Target, a BolA-like domain-containing protein from Cryptosporidium: MESLISEKITRSLNPEKLEILDLSNNCGAIFNLTIVSEKFEGKKLLERHRLVNSSLGDTYNQIHALSIKCYTMGEYKSLS

Starting binder, a 78-residue minibinder: DMFTRALKRALRRFRKKLKKLINGEISEEEKKRLYRKFRKHHKKFTALENSGGFTEEEDDIILEAIEVIFQVIVLLAQ

Modelled complex:
Amino acid sequence: MESLISEKITRSLNPEKLEILDLSNNCGAIFNLTIVSEKFEGKKLLERHRLVNSSLGDTYNQIHALSIKCYTMGEYKSLS
Amino acid sequence: DMFTRALKRALRRFRKKLKKLINGEISEEEKKRLYRKFRKHHKKFTALENSGGFTEEEDDIILEAIEVIFQVIVLLAQ
């Protein structure tokens, strides 16, 4: 599951940074995603979430819960 | 408006359930039912997220609700 999420996000969003954490004790059902992508530029947070959900497509139906953090590189650098 | 108030009530209920879980106030028998219920909440609020047409206030409430629902599911899966 994790590798499938990584493949779909990478293909669609070409992220500068992608972190995927399985929070379901490696059952592949609950994930926390951190995505840094220039494709988020100029988009509101809800629009960024839609883009990620669209990138996952039918894989989304196999996930019990998802938490998504979406940044541009500039936003990500400002966190530190 | 009625929809905004309904979203706020739902978020308040989710936060209350999260607090009870953190405090150990939910029985093991109840946890299985809550897991299924909160997976349904997650699907419902993700569908709201994807549909659009909400105010900025409503968007913010929907996003926060999804995060609270997520935290509940994580705790129930432990």

The site spans a helical patch of the target (L45, L46, H49, R50, N53, Y60) and neighbouring strands (I30 to N32, A65 to I68), with loop residues L23, K44 and H64 alongside. The binder meets it with helices 2 and 3. Every structure and binding effect described here is computed, not measured. Each candidate makes changes to the baseline, the best binder so far.

What do N50Y, L63M, I66V and V74R do to the starting design?

Prediction: They destabilize the complex. Y50 rests against target N53 and S54 but loses the hydrogen bond to N53, as does binder E49. On helix 3, M63 no longer reaches target H49, and R74 only grazes L23, the target leucine that valine covers.

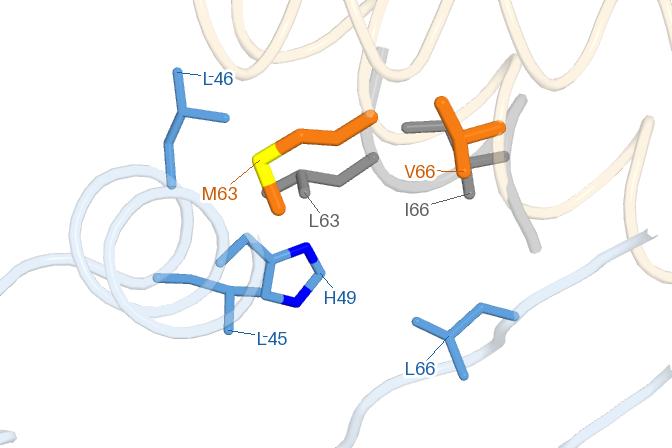
L63M and I66V by target L45, L46, H49 and L66, with old side chains gray, new ones orange and target residues blue. Here and below, any dashes link polar atoms that lie close in one sampled model; the text follows the consensus of the predictions, so the two can differ.

What follows from I66V, E67N and I73R, all on helix 3?

Prediction: The set is very harmful, and no reliable bound structure emerges. In the baseline, I73 lies against target I30 and A65, a nonpolar spot that probably suits a charged arginine poorly.

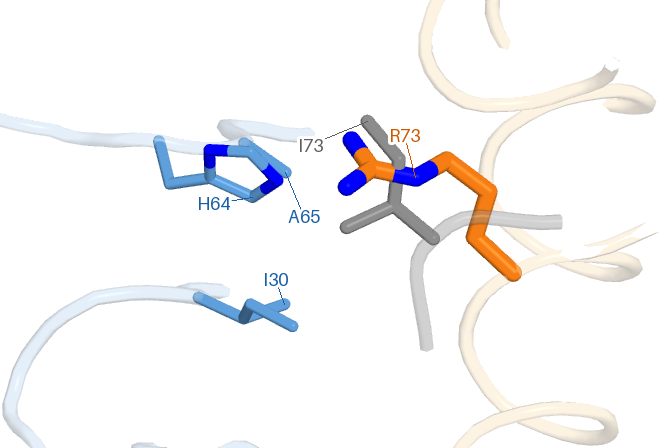
I73R beside target I30, H64 and A65.

How do R36K, H42F and T46V on helix 2 fare?

Prediction: They greatly stabilize the complex and become the baseline. F42 gives up histidine's hydrogen bond to the target L66 backbone, keeps the packing on A65 and L66, and adds Y60. V46 still touches target Y60, without threonine's hydrogen bond, while K36 makes no lasting contact. This patch seems to reward nonpolar packing over hydrogen bonding, though no single change is isolated.

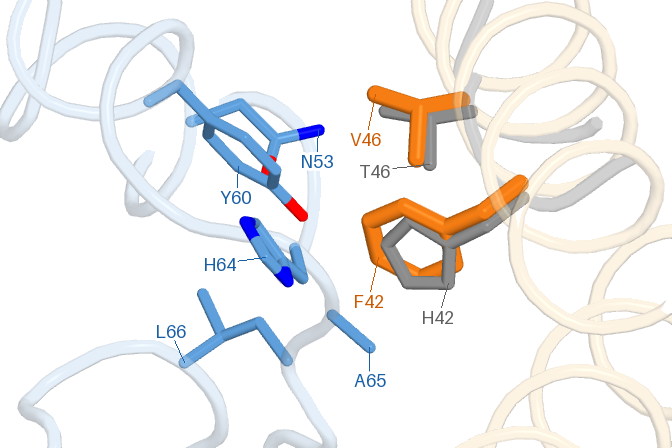
H42F and T46V with target Y60, A65 and L66.

What about R39L, F42W, L63M and E67K?

Prediction: The complex is strongly destabilized. The larger W42 adds contact with target H64, but L39 cannot keep arginine's hydrogen bond to that histidine. K67 loses the bond to target S67, and M63 again misses target H49. These losses may outweigh the extra packing.

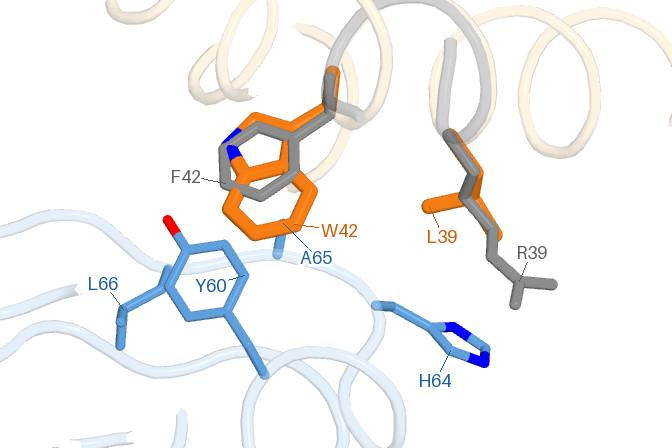
F42W and R39L near target Y60, H64, A65 and L66.

How does the complex respond to Y35I, G52Q and F70Y?

Prediction: It is destabilized. I35 loses tyrosine's hydrogen bond and packing with target H64. Y70 bonds to the target F31 backbone but leaves L23, and binder I73 comes off target I30. New backbone hydrogen bonds elsewhere apparently do not compensate.

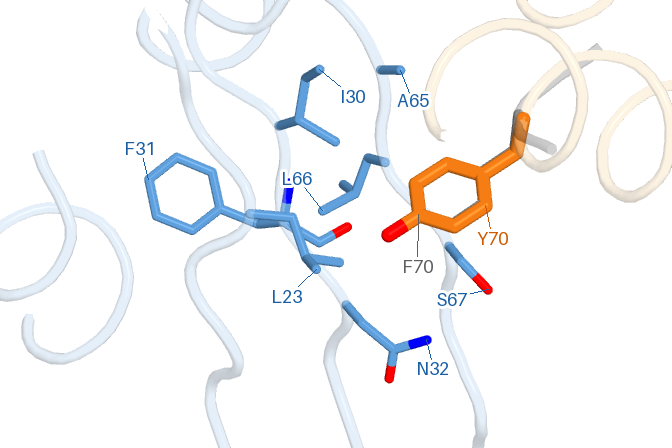
F70Y among target L23, I30, F31 and A65 to S67.

What is the effect of R33K, F42H, V46I and E58Q?

Prediction: It is harmful. H42 regains its bond to the target L66 backbone but stops packing against that residue. I46 keeps target Y60, and the other changes lie off the interface, which suggests again that position 42 prefers phenylalanine's nonpolar ring.

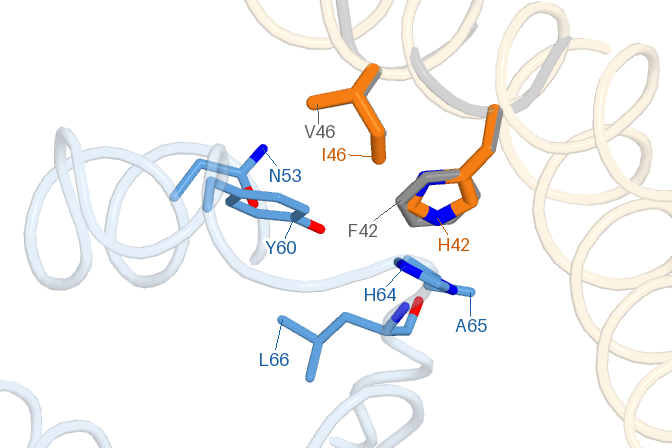
F42H and V46I facing target Y60, A65 and L66.

What happens with F42L, N50H, E56M and E67Y?

Prediction: They do great harm, leaving the binder without a dependable placement. The candidate replaces the ring at 42 along with the binder's polar partners for target N53, K44 and S67, and their separate costs cannot be told apart.

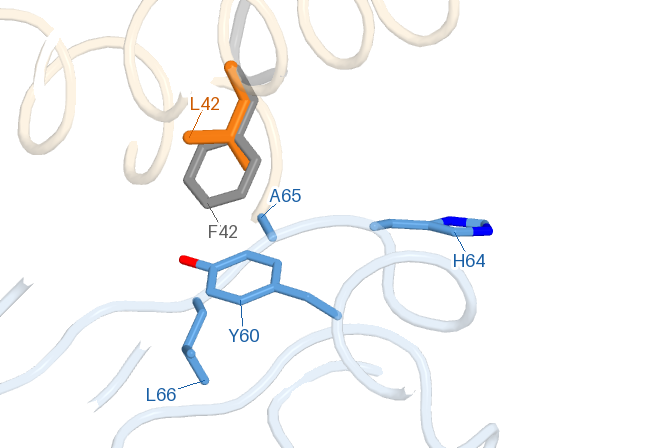
F42L, overlaid on the baseline's pose, with target Y60, H64, A65 and L66.

How do L18R, E29K and E49V compare with the baseline?

Prediction: They are harmless but bring no gain, so the baseline stays. V49, the only one at the interface, loses glutamate's hydrogen bonds to target H49 and N53, keeps packing on L46 and H49, and adds R50. Its backbone bond to target R50 survives, so those side-chain bonds look dispensable.

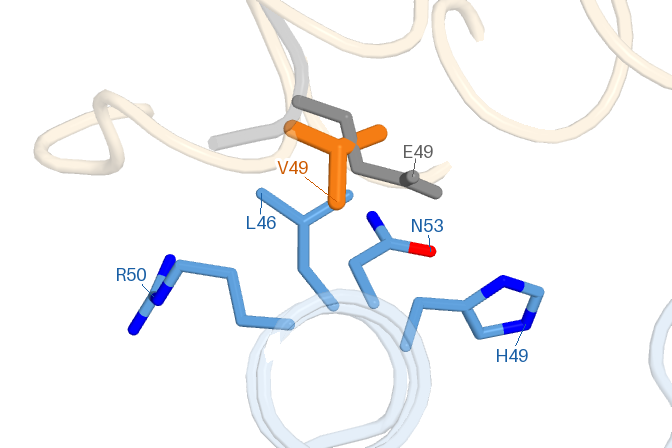
E49V against target L46, H49, R50 and N53.

What comes of R39H, F42Y, D59T and E67H?

Prediction: Severe destabilization, with no trustworthy bound arrangement. The replaced side chains normally engage target H64, Y60, L46 and S67, so several parts of the interface may be disturbed together.

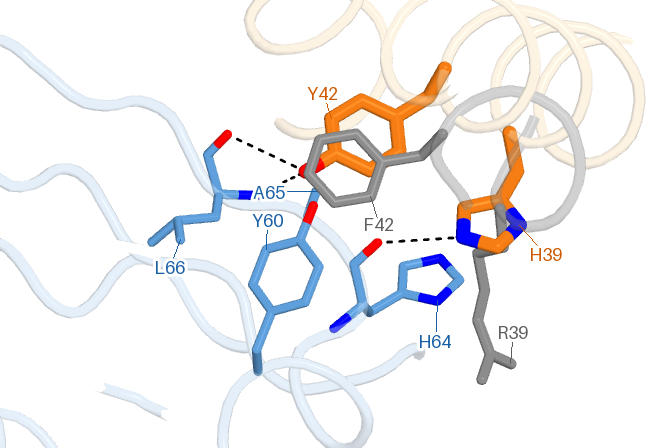
F42Y and R39H by target Y60, H64, A65 and L66.

Where do A47G, E49V, E56D and V72I lead?

Prediction: They are helpful and form the new baseline. V49 again sits on target L46, H49 and R50, and the shorter D56 retains the salt bridge to target K44. Neither G47 nor I72 touches the target consistently. Since E49V also appears in a neutral candidate, the contacts do not explain the gain.

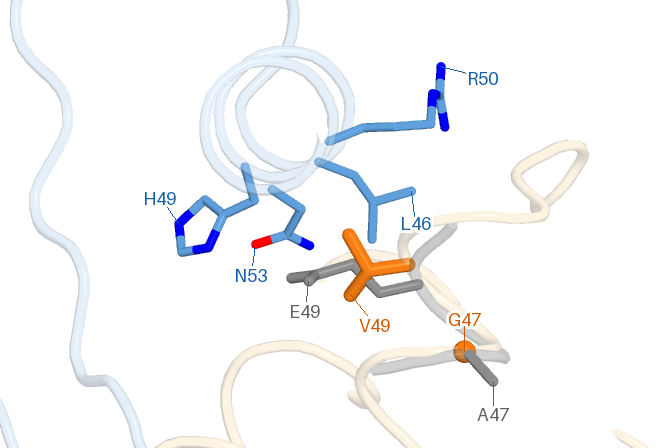
E49V and A47G near target L46, H49, R50 and N53.

What do S27P, R39V and F54Y bring?

Prediction: Stability is essentially unchanged, and they are not kept. V39 packs against target H64 as arginine does. Y54, in the loop before helix 3, picks up target L46 with no evident net benefit.

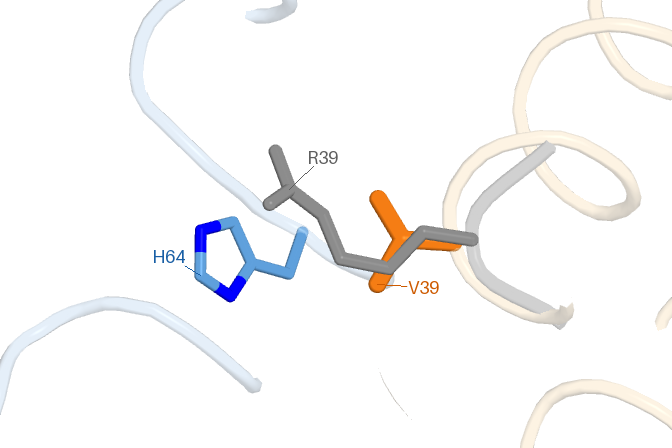
R39V next to target H64.

How does a candidate with R9K, K40E, F42Y and V46I do?

Prediction: Its changes destabilize the complex. Y42 hydrogen-bonds to target Y60 and the L66 backbone but loses the packing on L66. I46 stays on target Y60, and the other two make no sustained contact. As with histidine, polar bonds seem a poor trade for phenylalanine's fit.

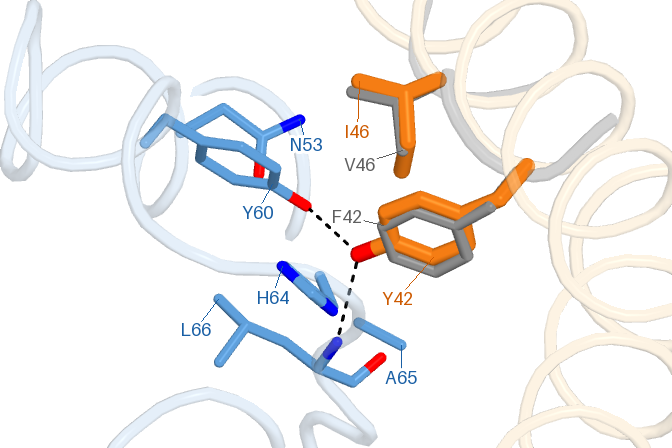
F42Y and V46I alongside target Y60, H64, A65 and L66.

What if the binder carries R39P, D59P, L63K and A77I?

Prediction: The result is very harmful, and the binding geometry becomes uncertain. Prolines could distort both contact helices, while K63 puts a charge where leucine meets target L45, L46 and H49. Either could be responsible.

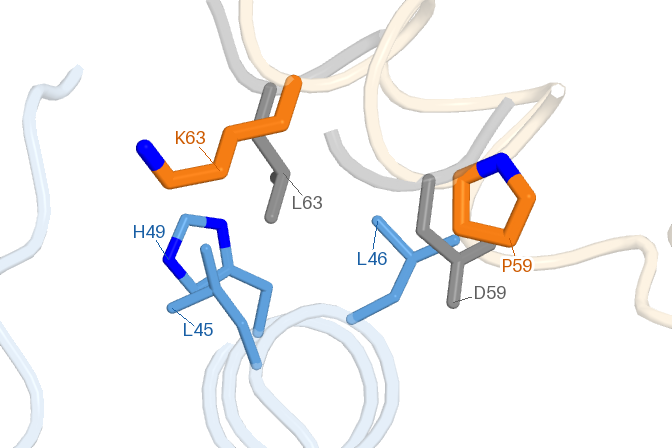
L63K and D59P with target L45, L46 and H49.

What results from Y35H, F42M, I66L and F70W?

Prediction: They strongly destabilize the complex. Flexible M42 holds target A65 but loses Y60 and L66. W70 remains on the target strands and bonds to the F31 backbone, while binder I73 loses target I30. H35 preserves the bond to target H64, so thinner packing is a plausible cause.

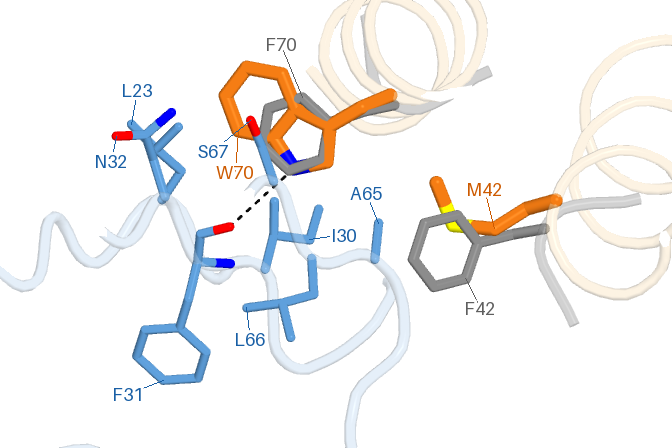
F70W and F42M amid target L23, I30 to N32 and A65 to S67.

And K16R, S27P, S51K and F54Y?

Prediction: These stabilize the complex and carry forward as the baseline. Only Y54 makes steady contact, with target L46. Elsewhere, binder R39 regains its hydrogen bond to target H64, F42 also reaches H64, and F70 adds target N32. S27P and F54Y are neutral when combined with R39V, so keeping R39 or adding K16R and S51K may make the difference.

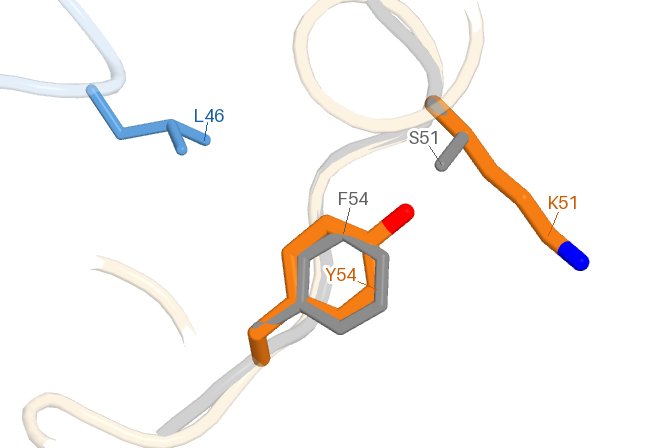
F54Y and S51K near target L46.

How do V49L, N50D, D56E and D59E play out?

Prediction: They are very harmful. L49 loses the packing on target H49 and R50, D50 lacks the bond to target N53, and E56 forms no salt bridge with target K44. Binder Y54 also leaves target L46. Glutamate at 56 makes that bridge in the starting design, so the combination may be shifting the local fit.

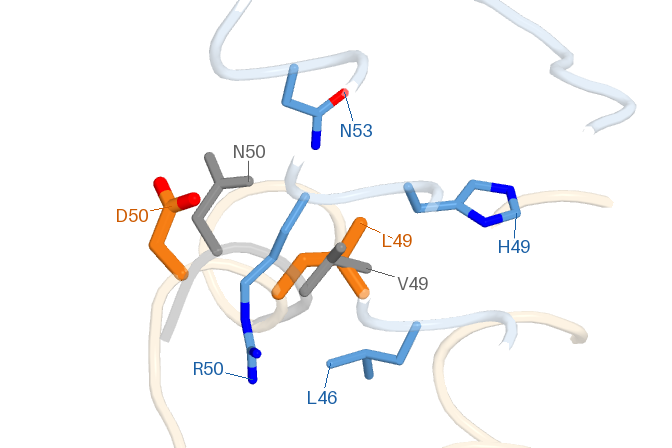
V49L and N50D opposite target L46, H49, R50 and N53.

What is the outcome of R39S, F42V and G52L?

Prediction: The complex is greatly destabilized. V42 only brushes target H64 and loses Y60, A65 and L66, probably being too short to replace the ring. S39 bonds to target H64 without packing against it, and binder V49 and N50 lose contacts on the helical patch.

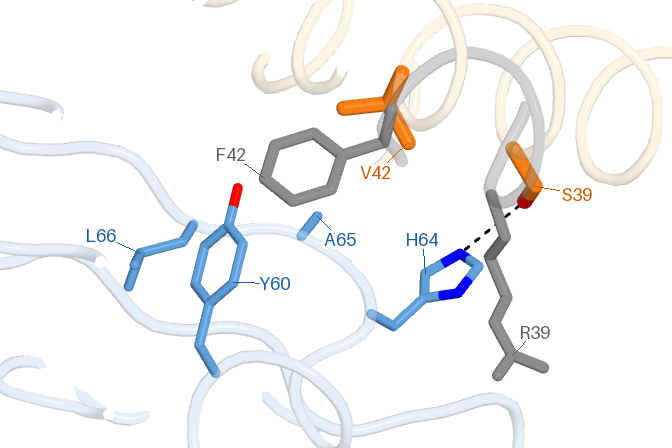
F42V and R39S beside target Y60, H64, A65 and L66.

The best design overall combines R36K, H42F and T46V with A47G, E49V, E56D and V72I, then K16R, S27P, S51K and F54Y. Together they are predicted to stabilize the complex greatly relative to the start, with a confidently modelled interface.

Final binder: DMFTRALKRALRRFRRKLKKLINGEIPEEEKKRLYKKFRKHFKKFVGLVNKGGYTDEEDDIILEAIEVIFQIIVLLAQ

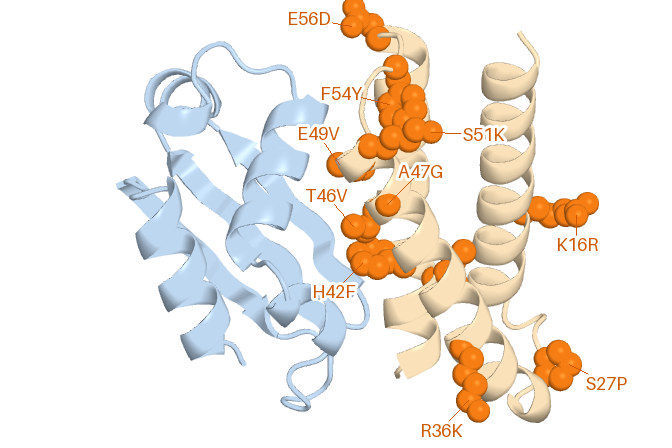
The final complex, with the target pale blue, the binder pale orange and side chains that differ from the start as orange spheres.

For this target, the predictions favor a nonpolar centre. Phenylalanine at binder position 42 spans target Y60, H64, A65 and L66, with V46 also on Y60. Binder F70 and I73 cover the target strands, while V49, Y54, D59 and L63 gather around target L46. They also favor keeping the surrounding polar partners: binder Y35 and R39 for target H64, N50 for target N53, an acidic residue at 56 for target K44, and E67 for target S67.

The predictions disfavor smaller, more polar or bulkier replacements for F42, larger rings at 70, positive charges at 63 or 73, substitutions of E67, and prolines within the contact helices. Each of these comes with other changes, so its individual cost remains an inference.